A tryptophan, the only one in the chain, sat beside a phenylalanine on a helix of the target, a DUF433 domain-containing protein from Terriglobia. From there the site extended across a proline-containing loop to a helix bearing methionines and charged residues.

Target sequence: MADLPTNEYVEIREGSYYFIVGTRIGLDVLVYAYRRGKTPEALLEAYPSIGSLAKVHGVIAFILEHPQAVESYLRELDALWDKFRKEHPIPDDMMERFRRTQEELARRSA

Starting minibinder, the first lead: MVTIKEKLELALELIQWIKSILKIMKKLLKKKKKKKIKIHLDRNFQIKEFLKLIDQIIDELKKEKKKNAEKVPKELNKIKTEKKEIEKEIEQ

The predicted pose of the binder on its target:
């Protein structure tokens, strides 16, 4: 597991996953949203259970304070997710049929 | 042109694939004791896109039934029921 510390805004639960204190929001969710350019105000609006801008800024400060540890943590999560997807892939023919049907339904609504 | 039969077949196959994925994820969550993959379900946009397509197929067939006074295919009721079960499980 990553050697990421904790603070008053970010805690580890059940030995493996980092959450924003007082919420069910994973640290990774906020990191990715922040990196996509969401402002602290937009983050609070998207995740109201965080409760305050102060806590949003605290999580951002934590992310900025520990850039390498956060990156290692995200890589471990991505590797688990990638492994899961590789072990249980959607069949290619089903994906092609999905895309074709999606395109047709979009055309019919126009 | 995708036929009604092809749309129903795809919806049923997507449902079965989603159900198999959820079953495996539930086992992993129980067995791994808090390696909480379910928190990353928000990042699994493919399942959400599949469920959205299934809704679109349901809506299209309901509109065609209304327009043409045709009987709803048996498979549509199964799709609606199983989709509800999937959504309940994801919401968990």
């Amino acid at each position: 597991m990553a050697d990421l510390p904790t603070n008053e805004y970010v805690e580890i639960r059940e030995g493996s996953y980092y959450f924003i204190v007082g919420t069910r929001i994973g640290l990774d969710v906020l990191v990715y949203a922040y990196r996509r350019g969401k402002t602290p105000e937009a983050l609070l609006e998207a995740y109201p259970s965080i409760g305050s801008l102060a806590k949003v800024h605290g999580v951002i400060a934590f992310i900025l304070e520990h850039p390498q540890a956060v990156e290692s943590y995200l890589r471990e999560l991505d590797a688990l997710w990638d492994k899961f997807r590789k072990e249980h892939p959607i069949p290619d023919d089903m994906m092609e049929r999905f895309r074709r049907t999606q395109e047709e339904l979009a055309r019919r609504s126009a | 042109m995708v036929t009604i039969k092809e749309k129903l077949e795809l919806a049923l196959e997507l449902i079965q694939w989603i159900k198999s994925i959820l079953k495996i994820m539930k086992k992993l969550l129980k067995k791994k004791k808090k390696k909480k993959i379910k928190i990353h379900l928000d990042r699994n946009f493919q399942i959400k896109e599949f469920l959205k397509l299934i809704d679109q197929i349901i809506d299209e067939l309901k509109k065609e039934k209304k327009k043409n006074a045709e009987k709803v295919p048996k498979e549509l009721n199964k799709i609606k029921t199983e989709k509800k079960e999937i959504e309940k499980e994801i919401e968990q």

Nothing was measured at the bench; all structures and effects on binding were computed predictions.

## Step 1: The binder's N-terminal end

V2I+L10M+L14E was predicted to diminish binding severely. In the current lead, binder Val2 lay against target Arg100 and Glu104, Leu10 against target Arg97, Phe98 and Thr101, and Leu14 against target Met94. The variant could not be placed reliably. A carboxylate beside nonpolar Met94 was a plausible cause, though not an isolated one.

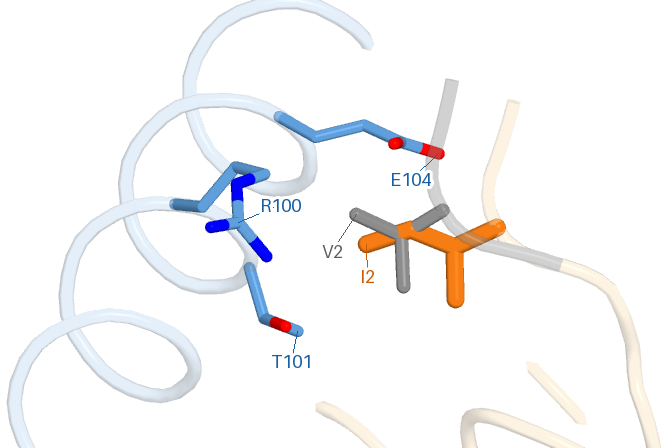
V2I laid onto the earlier pose, with the old side chain gray, the new one orange, and target Arg100, Thr101 and Glu104 blue. Each close-up shows one of several predicted models, with close polar atoms joined by dashes; the discussion ignores those that don't recur across predictions.

## Step 2: A lysine and a histidine

K34L+H40Y was predicted to boost binding and became the current lead. Binder position 34 traded a salt bridge with target Glu14 for packing against target Tyr17 and Phe19. Binder Tyr40 kept histidine's hydrogen bond to target Asp28 but leaned on target Trp81 instead of Leu77. Either new contact with aromatic surface may have helped.

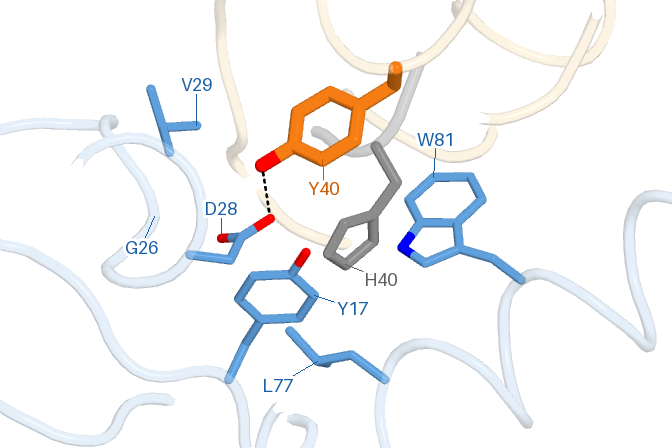
H40Y among target Asp28, Leu77 and Trp81.

## Step 3: An acid and a ring

I24D+L53F left predicted binding about level and was not kept. Binder Asp24 retained isoleucine's contacts with target Phe84 and His88, adding a hydrogen bond to the latter. Binder Phe53 extended leucine's reach to target Leu105. The cost of desolvating aspartate may have offset these additions.

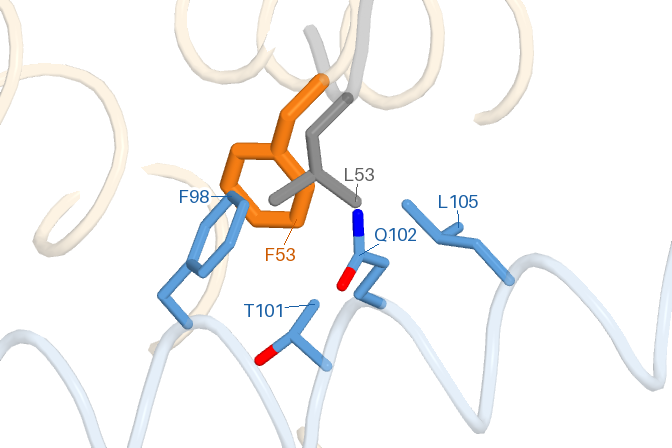
L53F beside target Phe98, Thr101, Gln102 and Leu105.

## Step 4: The lysine cluster

K32M+K33G+K35L gave a better predicted binder and was carried forward. The partners stayed the same: binder Met32 met target Tyr17, while binder Gly33 and Leu35 kept backbone hydrogen bonds to target Arg24. Replacing Lys35 removed a positive charge near that arginine, so reduced repulsion was a reasonable explanation, although no edit was tested alone.

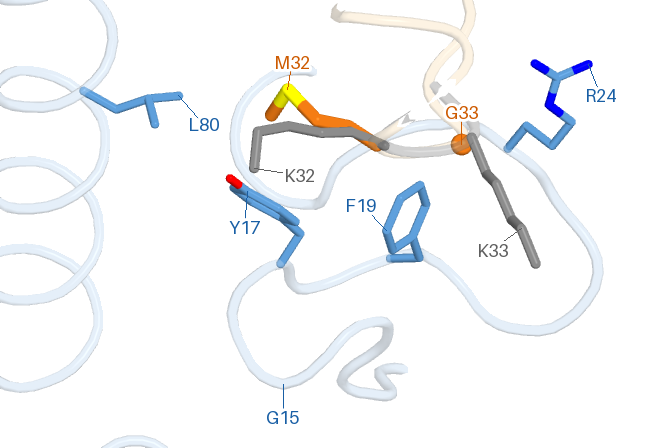
K32M+K33G near target Tyr17, Phe19 and Arg24.

## Step 5: Aromatics for basic residues

K7W+R43Y made a far poorer predicted binder. Binder Lys7 and Arg43 had formed salt bridges with target Glu104 and Asp28, respectively. Both vanished and the pose shifted, putting Trp7 against target Leu105 and Arg108, and Tyr43 against target Phe84 and His88. The charge pairs may have helped hold the binder in register.

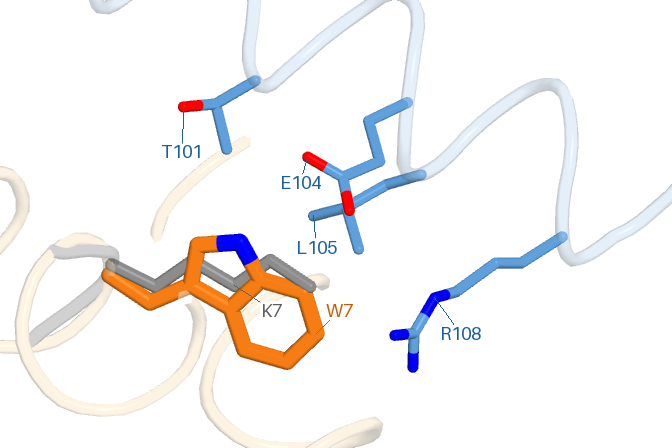
K7W near target Glu104, Leu105 and Arg108, with the old binder laid onto the new pose.

## Step 6: Shorter acids

With E6D+E13D, predicted binding was essentially unchanged, and the current lead stayed. Binder position 6 only grazed target Arg97 before and after. Binder Asp13 preserved glutamate's salt bridge to Arg97 and its contact with target Met94, suggesting that either length could serve.

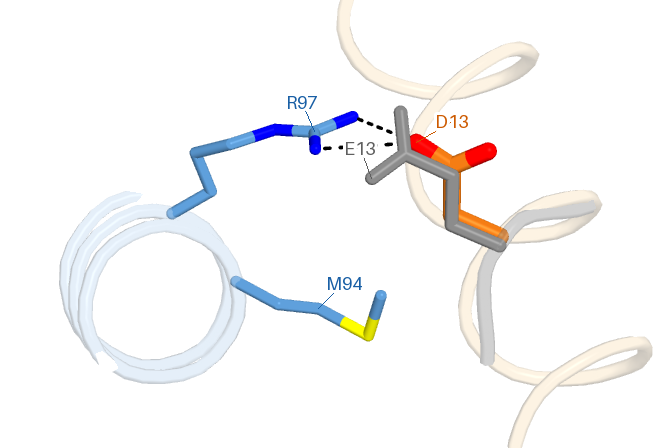
E13D beside target Met94 and Arg97.

## Step 7: Along the third helix

L53T+E64Y made no appreciable difference to predicted binding and was set aside. Binder Thr53 kept leucine's contact with target Phe98 but lost Thr101 and Gln102. Binder Gln56 and Ile57 picked up contacts along that target helix, perhaps compensating. Binder Glu64 had hardly reached target Arg108, and tyrosine found no stable partner.

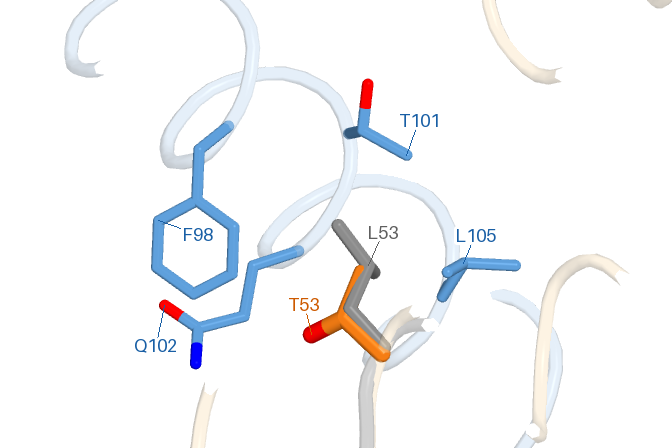
L53T with target Phe98, Thr101 and Gln102.

## Step 8: Leucine to methionine

L14M was predicted to boost binding and joined the current lead. Binder Leu14 had touched only target Met94; methionine reached target Phe98 as well. Nearby, binder Trp17 exchanged target Pro89 for Pro91, and binder Phe45 gained target Ile90. The credit belonged to this single edit, probably because a longer, unbranched side chain fitted the nonpolar surface more closely.

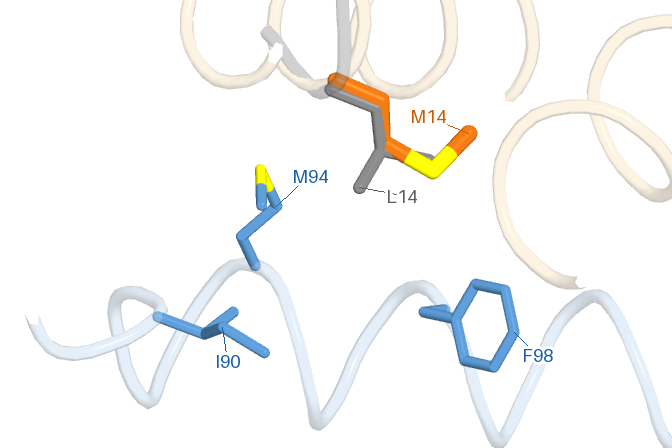
L14M among target Ile90, Met94 and Phe98.

## Step 9: The middle of the first helix

W17I+M25L was predicted to diminish binding sharply, and no dependable pose emerged. Binder Trp17 had covered target Ile90, Pro91 and Met94, while binder Met25 had rested on target Trp81 and Phe84. Isoleucine probably could not replace the broad indole face, though branching at position 25 may also have mattered.

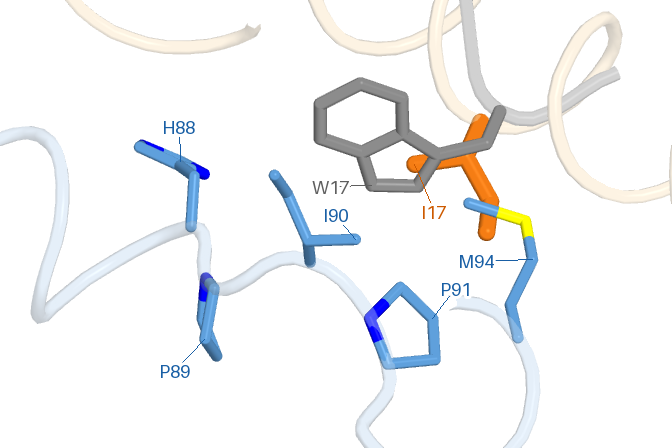
W17I laid onto the earlier pose, near target Ile90, Pro91 and Met94.

## Step 10: Polar side chains

K7M+R43K+N44Y yielded a poorer predicted binder. Binder Met7 touched target Leu105 but gave up the Glu104 salt bridge, and binder Lys43 kept target Tyr32 but lost Asp28. Binder Tyr44 hydrogen-bonded to target Asp78, whereas asparagine had engaged Arg85. As in step 5, the new contacts apparently did not repay the lost charge pairs.

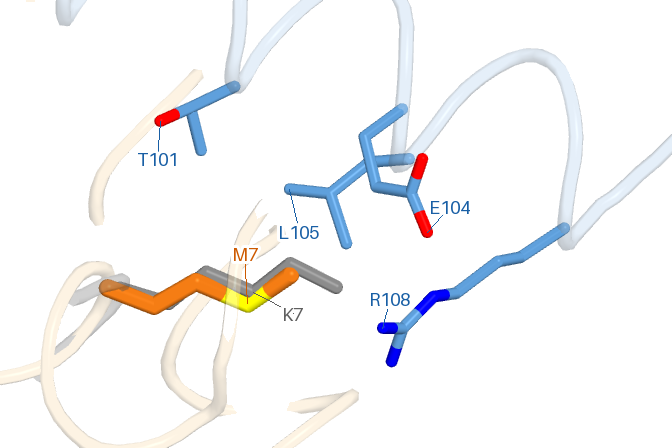
K7M beside target Thr101, Glu104 and Leu105.

## Step 11: Hydroxyl groups

M14Y+Y40F was predicted to diminish binding greatly. Binder Phe40 still met target Trp81 but lacked the hydroxyl that had bonded to target Asp28, and binder Leu35 lost its backbone bond to target Arg24. Binder Tyr14 kept methionine's partners, target Met94 and Phe98, and added hydrogen bonds to their backbone. The lost bonds, crowding at position 14, or both could have been responsible.

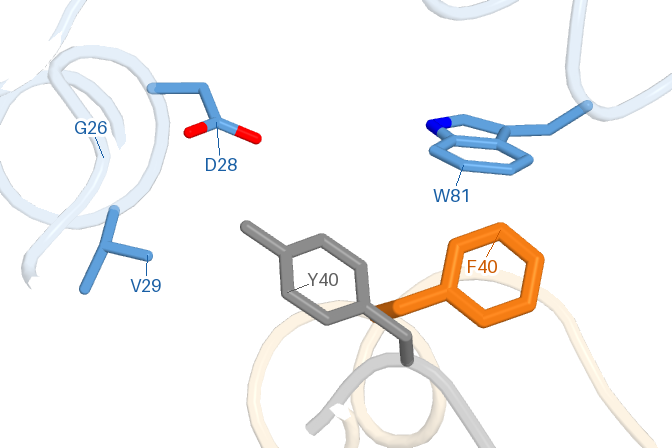
Y40F with target Asp28, Val29 and Trp81.

## Step 12: Facing the target's last helix

L10Y+I57V+E60S was a poorer predicted binder. Binder Tyr10 retained leucine's packing and added hydrogen bonds to the backbone of target Met94 and Phe98. However, binder Val57 scarcely reached target Thr101, which isoleucine had contacted, and salt bridges from binder Glu60 and Lys7 to target Arg108 and Glu104 disappeared. These losses may have outweighed the gains.

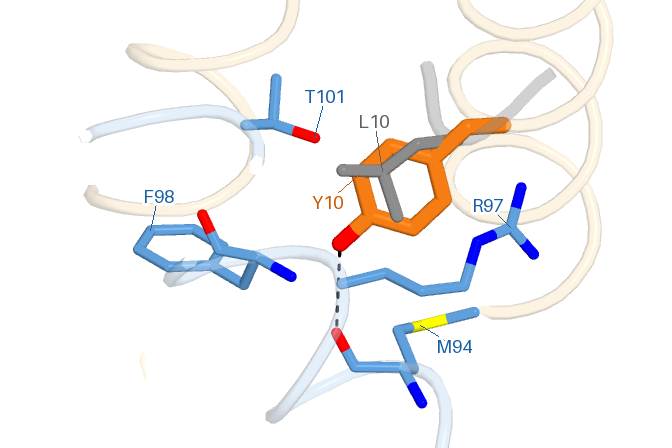
L10Y among target Met94, Arg97, Phe98 and Thr101.

## Step 13: The second helix and the terminus

M1N+Y40R+F45P produced a much poorer predicted binder. Binder Arg40 lost tyrosine's hold on target Asp28 and Trp81, despite a charge complementary to the aspartate. Binder Pro45 abandoned phenylalanine's contacts with target Phe84, Arg85 and Ile90 and, lacking an amide hydrogen, may have disturbed its helix. Binder position 1 remained peripheral.

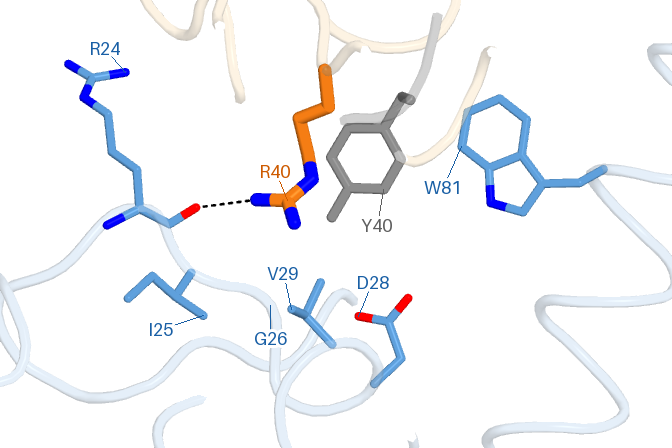
Y40R near target Asp28, Val29 and Trp81.

## Step 14: Smaller side chains

W17Y+L35V+E49S was predicted to diminish binding steeply. Of tryptophan's partners, binder Tyr17 retained only target Ile90. Binder Val35 still touched target Arg24 but lost the backbone hydrogen bond, while binder Ser49 settled against target Phe98, which glutamate had only brushed. The smaller ring and the missing bond were both plausible causes.

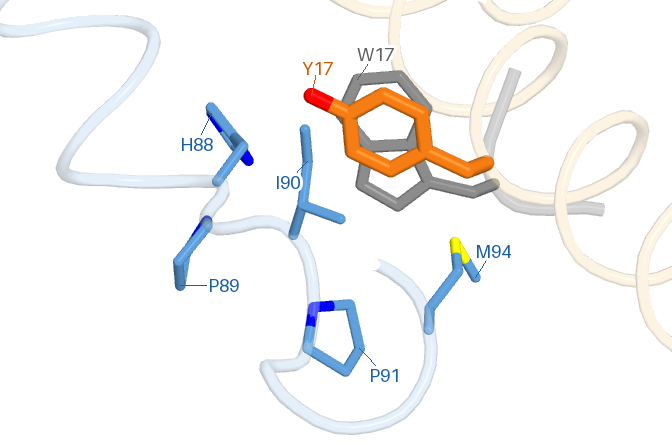
W17Y beside target Ile90, Pro91 and Met94.

## Step 15: The first helix and its loop

W17Y+L29E+L34A was also a far poorer predicted binder. Here binder Tyr17 touched target Ile90 and Met94 and bonded to the His88 backbone, yet still missed Pro91. Binder Glu29 lost leucine's contact with target Trp81, as did binder Leu28 and Met32; binder Ala34 kept target Phe19. Uncovering Trp81 may have added to any cost of replacing the indole.

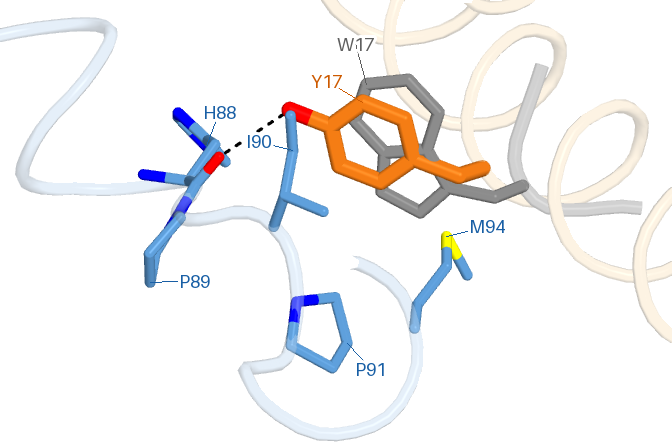
W17Y with target His88, Ile90, Pro91 and Met94.

## Step 16: Charge-preserving exchanges

E13D+R43K was predicted to diminish binding. Binder Asp13 kept the salt bridge to target Arg97, but binder Lys43 paired with target Asp78, leaving arginine's partners Asp28 and Tyr32. Because E13D had been tolerated in step 6, albeit in another background, R43K was the likelier cause, suggesting that guanidinium geometry mattered beyond charge.

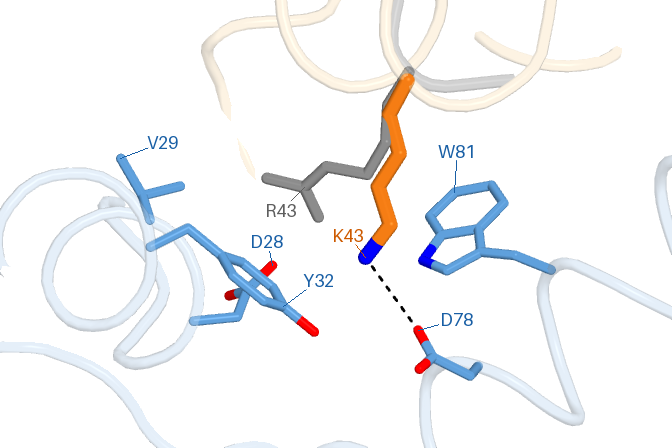
R43K among target Asp28, Tyr32 and Asp78.

## What the predictions favored

The best design carried L14M+K32M+K33G+K34L+K35L+H40Y from steps 2, 4 and 8. It was a far better predicted binder than the start, with a confidently modelled interface.

Final sequence: MVTIKEKLELALEMIQWIKSILKIMKKLLKKMGLLKIKIYLDRNFQIKEFLKLIDQIIDELKKEKKKNAEKVPKELNKIKTEKKEIEKEIEQ

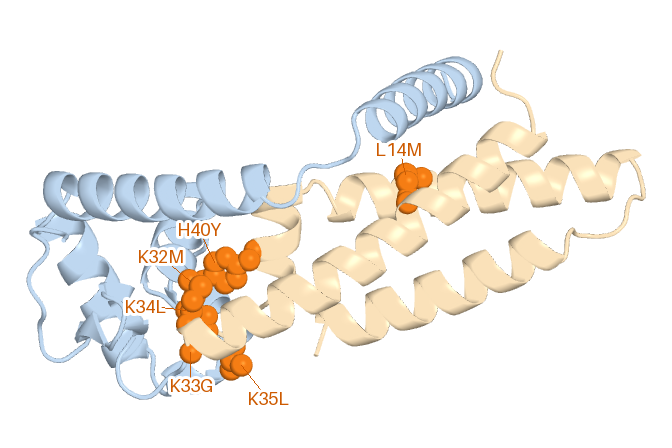
The final complex, with the target pale blue, the binder pale orange and side chains that differ from the start as orange spheres.

The predictions favored broad nonpolar coverage: binder Met14 against target Met94 and Phe98, binder Trp17 over target Ile90 and Pro91, and hydrophobic residues at binder positions 25, 29 and 45 around target Trp81 and Phe84. Near target Phe19 and Arg24, they preferred a less cationic binder loop that kept its backbone hydrogen bonds.

The favored polar contacts were specific: binder Tyr40 and Arg43 with target Asp28, and binder Lys7 and Glu60 with target Glu104 and Arg108. Binder positions 6, 13, 24, 53 and 64 appeared more tolerant. Although the evidence came from combined edits, the predictions argued against replacing binder Trp17 or Tyr40, placing acids at positions 14 or 29, putting proline in the second helix, or trading the salt bridges of Lys7 and Arg43 for packing.